Nanobody design against a stress-response A/B barrel protein

The target is a stress-response A/B barrel domain-containing protein from the DPANN group, or possibly one domain of it.

Target sequence: MYIHIALFKWKQNVTTAQIKKTLQSIKKLKTKIKGVTSIYCGKNVHKMAKGFTHGAVIIAENKSALTSYRKHVDHIQIAETVIATTKDGLGFDFEDSQI

Starting nanobody, numbered sequentially along the chain: QVQLQESGGGLVQAGGSLRLSCTYSGQDVVTFRVGWFRQAPGKERETVATIRWVKQKTQYADAVKGRFTISRDNAKDTVYLEMNSLKPEDTAVYYCASLEGYEGFRLRYNWGQGTQVTVSS

Folding the sequences together gives this model.
Amino acid sequence: MYIHIALFKWKQNVTTAQIKKTLQSIKKLKTKIKGVTSIYCGKNVHKMAKGFTHGAVIIAENKSALTSYRKHVDHIQIAETVIATTKDGLGFDFEDSQI
Amino acid sequence: QVQLQESGGGLVQAGGSLRLSCTYSGQDVVTFRVGWFRQAPGKERETVATIRWVKQKTQYADAVKGRFTISRDNAKDTVYLEMNSLKPEDTAVYYCASLEGYEGFRLRYNWGQGTQVTVSS
Repeated sequence: MYIHIALFKWKQNVTTAQIKKTLQSIKKLKTKIKGVTSIYCGKNVHKMAKGFTHGAVIIAENKSALTSYRKHVDHIQIAETVIATTKDGLGFDFEDSQI
Repeated sequence: QVQLQESGGGLVQAGGSLRLSCTYSGQDVVTFRVGWFRQAPGKERETVATIRWVKQKTQYADAVKGRFTISRDNAKDTVYLEMNSLKPEDTAVYYCASLEGYEGFRLRYNWGQGTQVTVSS
């Protein structure tokens, strides 16, 4: 099981409505991509976040499914929007296995 | 990391045609745009044509509009530049490049090795 985490730090002029639309679009990818089992998006409720206000977690069956997620045309469109509306971001991938 | 391989360069007479190909391969990288760029001796590298990965929207430098056509083969991960009505001023090294997602949600170009196009009078 492969897990992708994305953390978002938005530009000052980005509205809550724009953020919500982007995160909802990410959630909808679950139904479009084989092998993606879950997508969770939310606002950070922890105070020590270095300005990262939102996150997304994508759970995939295997590495191939996560590759398909990244290369999907709808994901690429969302990523264009994310790049245009964020001032920083963090991607973090791991396999759910023994440490 | 994406690897880019160019082919199709060579020597051609003015008024002639060439087709450049760029084969694109890579894993775990989001590609947003692919394009052709050129650099003549003593000049800076300049954009020739780009094609957006999604919806395949194209853009061209003014100097090549109506003469050059960029296209993408959806089945082969290949981008083409059809060059018609070639002029000596088109003589340059032509580079294929991809605009890719990078750390911090930034963008970075990844470059091919280049292919020489020489247009003789």

All structures and outcomes here are computed predictions, and none has been tested by experiment.

Round 1. The binder's first changes are Q27→R/F32→Y/R52→L. In CDR1, Q27 has no lasting contact, while F32 rests on target helix residues I76, A79, E80 and I83. R52 in CDR2 forms a salt bridge with target E80. The variant comes out far behind the starting design in the prediction and cannot be placed reliably. Leucine cannot pair with a carboxylate, and tyrosine brings a hydroxyl to a largely nonpolar patch, so either may contribute.

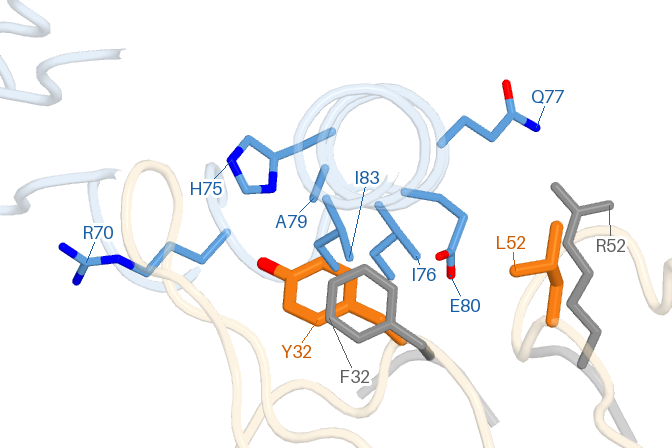
F32→Y/R52→L near target I76, A79, E80 and I83, with old side chains gray, new ones orange and target residues blue. Dashes in these pictures mark polar contacts in a single prediction; a bond that most other predictions lack is treated as absent in the text.

Round 2. F32→Y/R52→K/G104→Y alters the same helix contacts, along with a CDR3 glycine whose backbone hydrogen-bonds to that of target G89. Predicted affinity decreases sharply, and the binding mode is uncertain. Lysine keeps the positive charge, so suspicion falls more on the tyrosines.

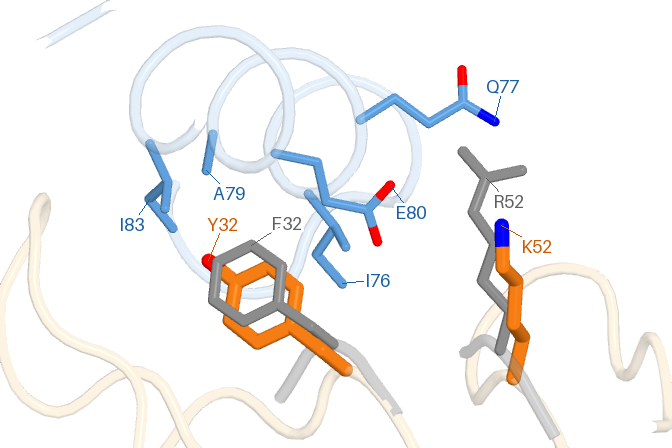
F32→Y/R52→K beside target I76, E80 and I83.

Round 3. In D28→G/R52→N/F105→H, D28 pairs with target K63 and R70 and hydrogen-bonds to T67, and R52 pairs with target E80. F105 in CDR3 sits among target F8, V82, T86, G89 and L90. This variant falls well behind in the prediction, with no dependable placement. Removing both charged groups while making a hydrophobic contact more polar probably costs too much.

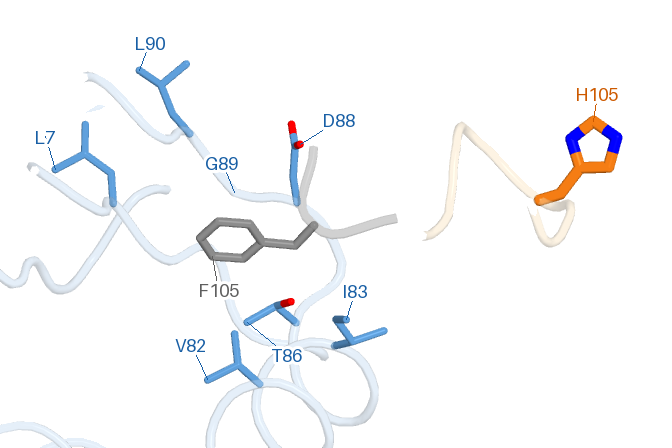
F105→H near target V82, G89 and L90, overlaid on the earlier design's pose.

Round 4. Next comes V30→T/T31→I/Q56→S/G104→R. V30 lies against target R70 and I76, T31 grazes I76, Q56 has no regular partner, and G104 bonds to the target G89 backbone. Predicted affinity increases greatly, and this becomes the working design. T30 hydrogen-bonds to the target R70 backbone while staying on I76, and R104 forms a salt bridge with target D88. I31 and S56 add no contacts. Binder Q27, W53 and F105 reach target K71, I76 and A6 respectively, while D28 loses its salt bridges and hydrogen bond. The new polar pairings are plausible causes, though neither is tested alone.

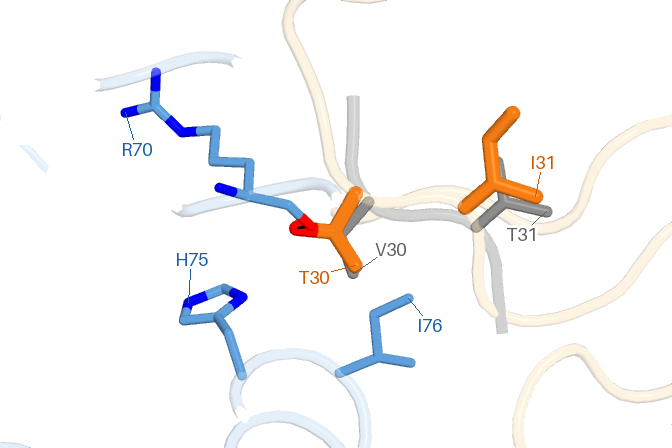
V30→T/T31→I beside target R70, H75 and I76.

Round 5. F32→Y/V54→H/F105→Y touches F32 on the target helix, V54 against target I76 and Q77, and F105 in a pocket that now includes target A6 and L7. The prediction puts it far behind the working design and settles on no trustworthy complex. Each replacement is larger and more polar, which may suit these nonpolar surfaces poorly.

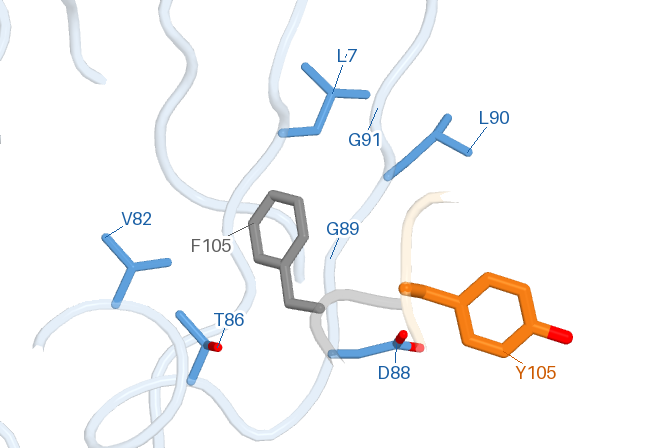
F105→Y near target L7, V82 and L90, overlaid on the earlier design's pose.

Round 6. The changes are Q27→W/V29→E/F105→T/R106→A. Q27 leans on target K71, V29 brushes target R70, F105 fills its pocket, and R106 hydrogen-bonds to the target K87 backbone. A large decrease in predicted affinity follows, with the pose unresolved. Shortening both CDR3 side chains probably weakens the loop's hold on the target strands.

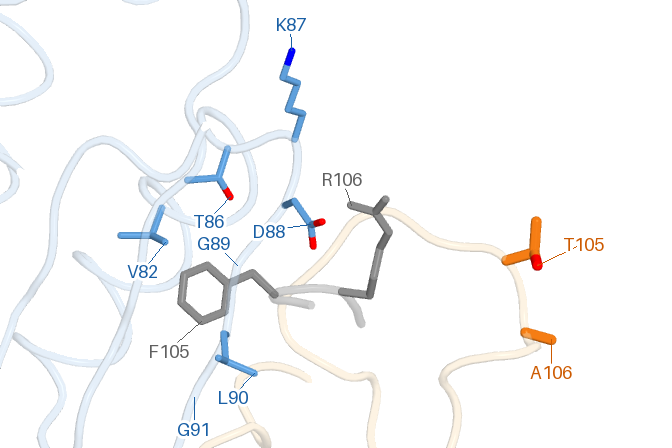
F105→T/R106→A near target V82, K87 and L90, overlaid on the earlier design's pose.

Round 7. F32→V/K55→G/G101→A replaces the ring spanning target I76 to I83 and two residues with no persistent contact. It comes out a long way behind in the prediction. V32 holds only target E80, A101 grazes target I83, G55 stays free, and binder framework residue D77 pairs with target K71. Lost helix coverage in this setting, or a looser CDR2 with glycine, could be responsible.

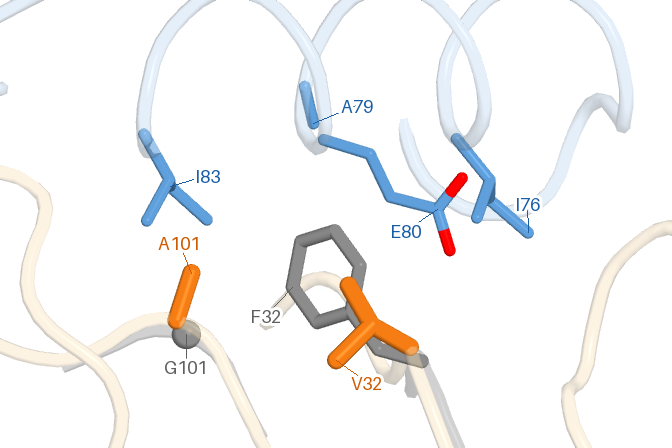
F32→V/G101→A beside target I76, E80 and I83.

Round 8. With I31→L/F32→L/W53→F/R104→S, the first three original residues all meet target I76, I31 only lightly, and R104 pairs with target D88. Predicted affinity drops steeply. L31 and F53 behave like their predecessors, but L32 only skims the helix and S104 cannot form the salt bridge. Binder T30 and R106 also lose their hydrogen bonds to the target backbone. Weakening the helix and strand contacts together likely outweighs new ones at target H75 and K71.

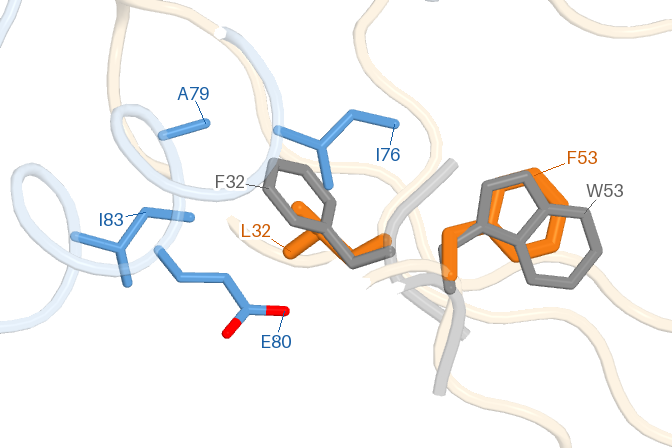
F32→L/W53→F beside target I76, A79, E80 and I83.

Round 9. F32→R/F105→S/R106→Y exchanges the phenylalanines on the helix and in the pocket, plus the arginine bonded to target K87. The variant trails by a wide margin in the prediction, and its position on the target is unclear. A charged side chain and a small polar one are unlikely substitutes for hydrophobic rings.

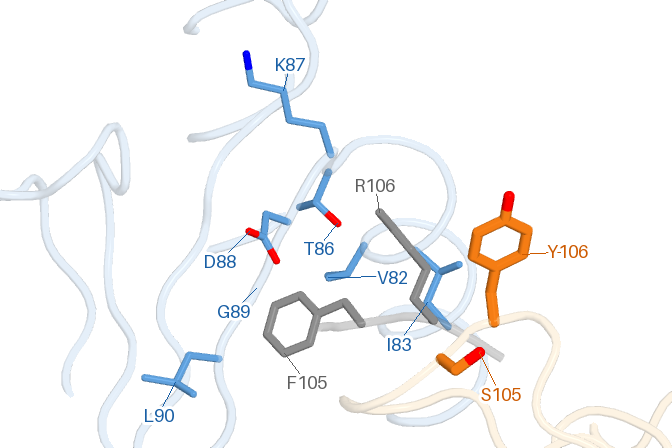
F105→S/R106→Y near target V82, K87 and L90, overlaid on the earlier design's pose.

Round 10. I31→L/F32→Q/L107→I concerns the helix, where I31 brushes target I76, F32 covers I76 through I83, and L107 in CDR3 rests on I83. Predicted affinity decreases heavily, and no reliable pose emerges. Polar glutamine is the most drastic change, although the altered branching at 107 may also matter.

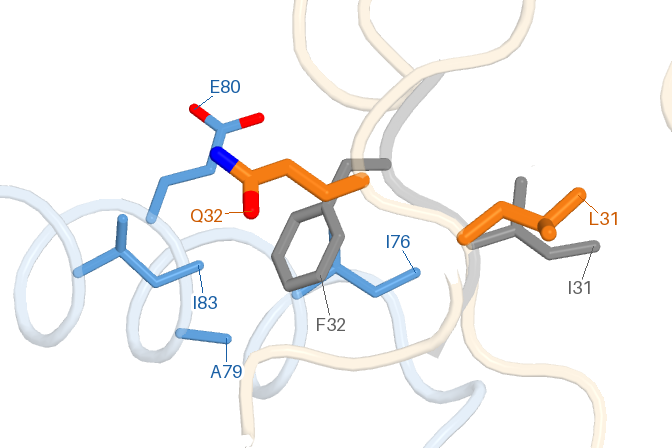
I31→L/F32→Q near target I76, A79, E80 and I83.

Round 11. This round tries Q27→E/T30→Y/R52→Y/R106→D, whose original residues engage target K71, R70 and I76, E80, and K87 respectively. The result is far behind in the prediction, without a credible placement. Trading away two arginines and adding two acids plausibly clashes with a site bearing target E80 and D88.

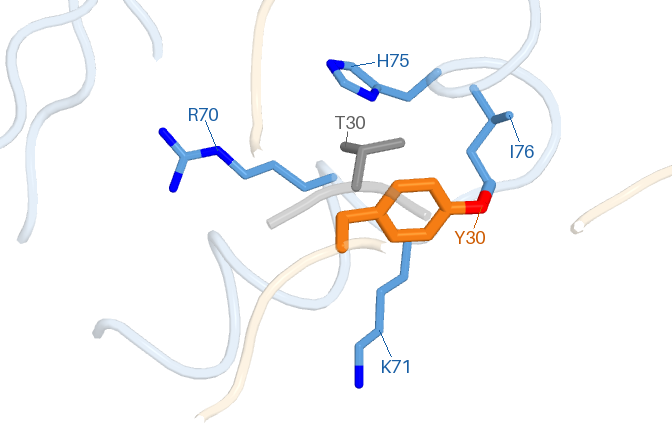
T30→Y near target R70, H75 and I76.

Round 12. Q27→F/F32→Y/R106→D revisits the contacts with target K71, the helix face around I76, and the K87 backbone. Again predicted affinity falls a long way and the complex is poorly defined. Aspartate cannot donate arginine's hydrogen bond and may be repelled by nearby target D88.

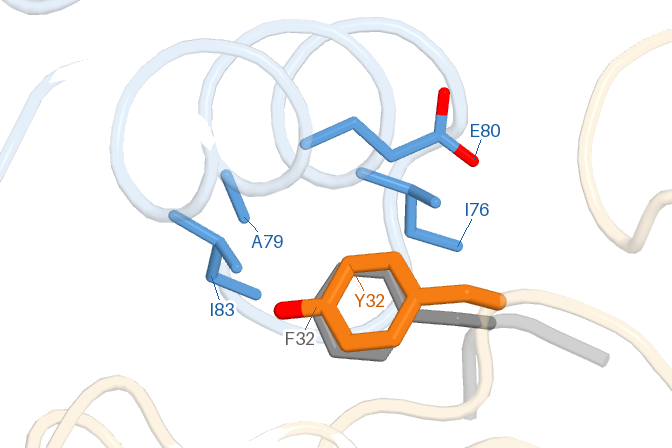
F32→Y beside target I76, A79, E80 and I83.

Round 13. In W53→I/Y102→T/E103→P, W53 of CDR2 lies on target I76, and neither CDR3 residue has a stable contact. The variant comes out ahead in the prediction and becomes the working design. I53 keeps the I76 contact and T102 remains free, while P103 and R104 make backbone hydrogen bonds with target G91 and G89. Binder T30 trades its bond to target R70 for contact with H75, and binder D77 pairs with target K71. Proline may shape the loop for pairing with the strand, and losing an acid near target D88 could help too.

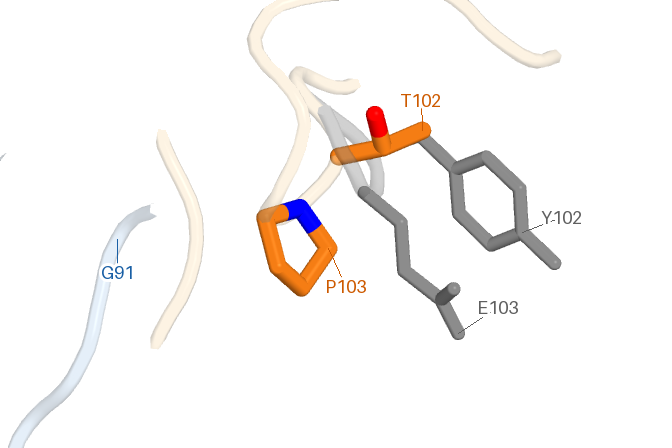
Y102→T/E103→P beside target G91.

Round 14. D28→W/F32→Y/V54→N/R104→Y replaces a light touch on target R70, two contacts around target I76, and the arginine holding target D88 and G89. It lands far behind the working design in the prediction, with its pose in doubt. The lost salt bridge is one likely cost. F32→Y keeps appearing in such variants, though never alone.

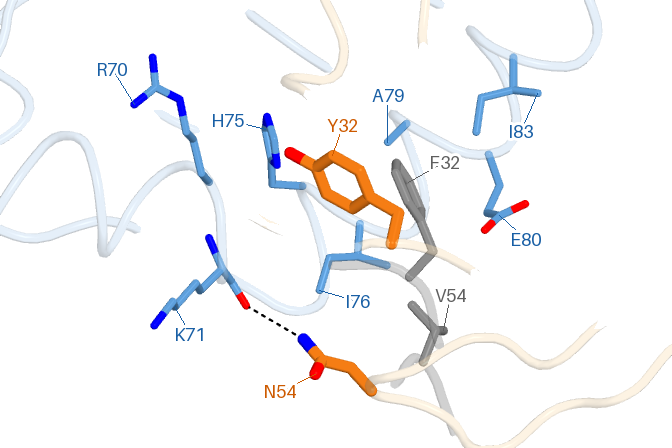
F32→Y/V54→N near target I76, A79, E80 and I83.

Round 15. The changes are F32→V/V34→L/G101→A. F32 still spans the target helix, while V34 and G101 have no consistent contact. Predicted affinity increases, and all three are carried into the working design. V32 meets target I76 and E80, A101 brushes target I83, and L34 stays off the target. Binder D28 gains a backbone hydrogen bond to target R70, while R104 loses its bond to target G89. The contacts do not readily explain the gain. Round 7 shares F32→V/G101→A, so the difference presumably lies in V34→L, the retained K55 or the round 13 changes.

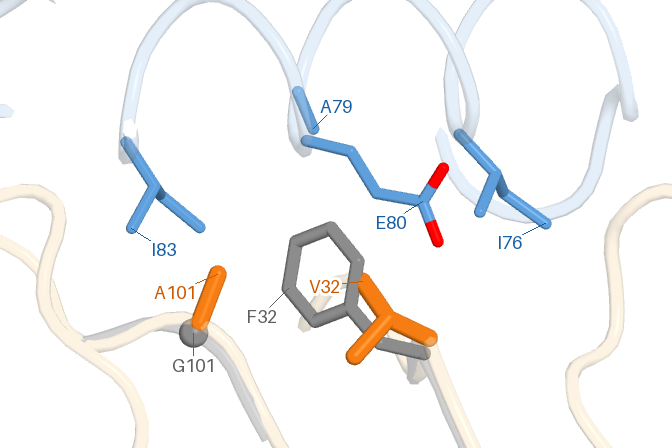
F32→V/G101→A beside target I76, A79, E80 and I83.

Round 16. D28→H/R52→K/F105→M alters the residues bonded to target R70 and E80, and the ring in the pocket. This one comes out behind in the prediction. H28 reaches target K63, L66 and T67, and K52 preserves the E80 salt bridge, though binder Q27 leaves target K71. M105 keeps target A6, F8 and G89 but misses L7, V82 and L90, suggesting that a flexible chain fills the pocket less well than a ring.

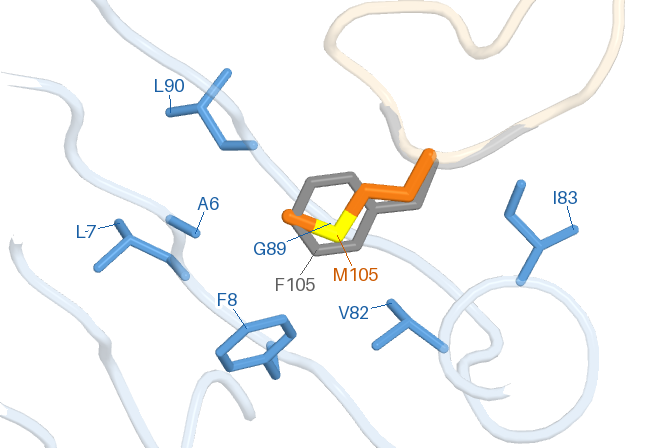
F105→M among target A6, F8, V82, G89 and L90.

Round 17. In D28→N/F105→I/L107→F, the original residues hold target R70, the pocket and target I83. Predicted affinity decreases markedly. N28 only grazes R70, F107 stays on I83, and I105 loses its hold on the target. Binder P103 gives up its bond to target G91 and rests on G89 instead. The vacated pocket is the likeliest cause, so hydrophobicity alone seems insufficient at 105.

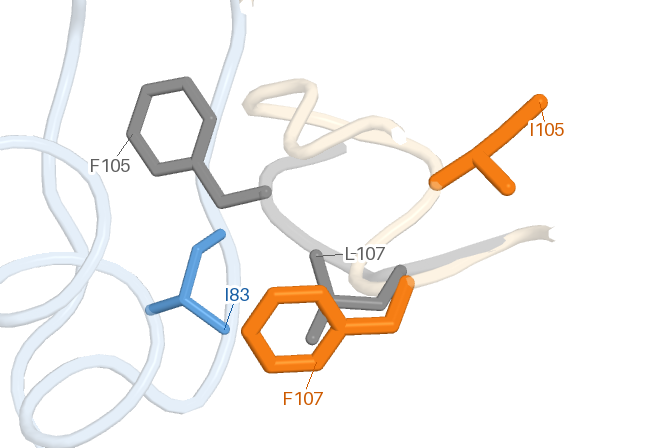
F105→I/L107→F near target I83, with the old binder overlaid on the new pose.

Round 18. P103→M/F105→A/R106→Y lies wholly in CDR3. P103 bonds to target G91, F105 occupies the pocket, and R106 now hydrogen-bonds to target I83 and T86. The variant is far behind in the prediction. M103 makes backbone bonds with target L90 and G91, but A105 and Y106 make only glancing contact. Strand pairing apparently cannot offset an emptied pocket and the loss of arginine's hydrogen bonds.

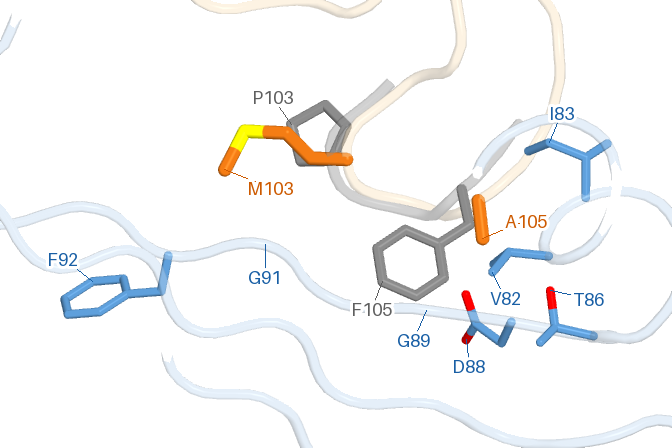
P103→M/F105→A near target V82, I83, G89 and G91.

Round 19. Q27→M/V32→A/R52→Y/P103→Y changes the binder's contacts with target K71, I76 and E80, E80 again, and G91. Predicted affinity shows a large decrease, and the binder has no well-defined position. Removing the E80 salt bridge while trimming the neighbouring valine probably loosens the grip on the helix.

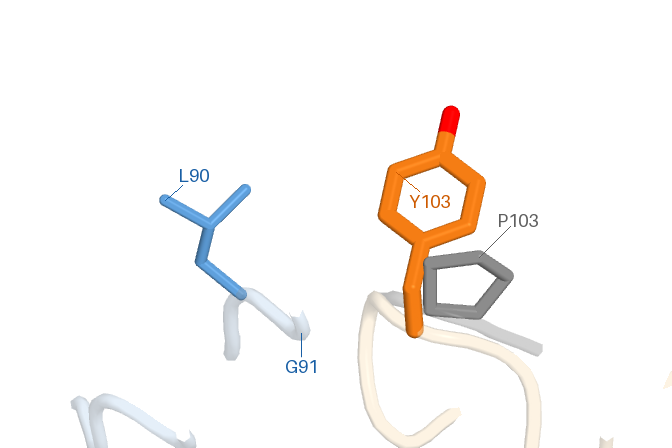
P103→Y beside target L90 and G91, with the new side chain drawn in orange.

The best design is that of round 15, combining the changes from rounds 4, 13 and 15. It is far ahead of the start in the prediction, and its interface is modelled with confidence.

Final nanobody: QVQLQESGGGLVQAGGSLRLSCTYSGQDVTIVRLGWFRQAPGKERETVATIRIVKSKTQYADAVKGRFTISRDNAKDTVYLEMNSLKPEDTAVYYCASLEATPRFRLRYNWGQGTQVTVSS

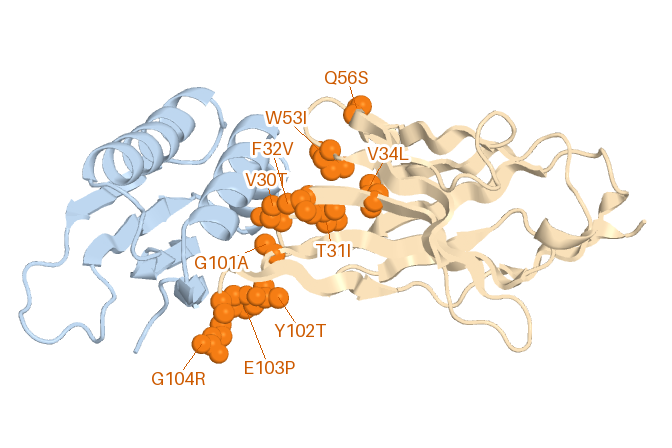
The final complex, with the target pale blue, the binder pale orange and side chains that differ from the start as orange spheres.

The predictions favor a binder that grips both a helix face and the adjoining strands of this target. Because changes always come in groups, each preference is an inference. On the strand side, they favor phenylalanine at binder 105, among target A6, L7, F8, V82, G89 and L90. Every variant replacing it comes out behind, whether with a polar, small, branched or flexible side chain. Around it, binder P103 pairs with the backbone of target G91, R104 balances target D88, and R106 donates hydrogen bonds to target I83 and T86.

On the helix, the predictions favor compact side chains around target I76, as in binder T30, V32, I53 and V54, with L107 covering target I83. Binder 32 suits a nonpolar residue, either phenylalanine or, in the final setting, valine. Target E80 calls for a positive charge at binder 52, where arginine is the better supported choice, although lysine also forms the bridge. At the edge, binder Q27 and D77 meet target K71, and D28 bonds to target R70.

The changes to avoid, by these predictions, are tyrosine or other polar side chains at binder 32, loss of the positive charge at 52, 104 or 106, and any of the tested substitutes for F105.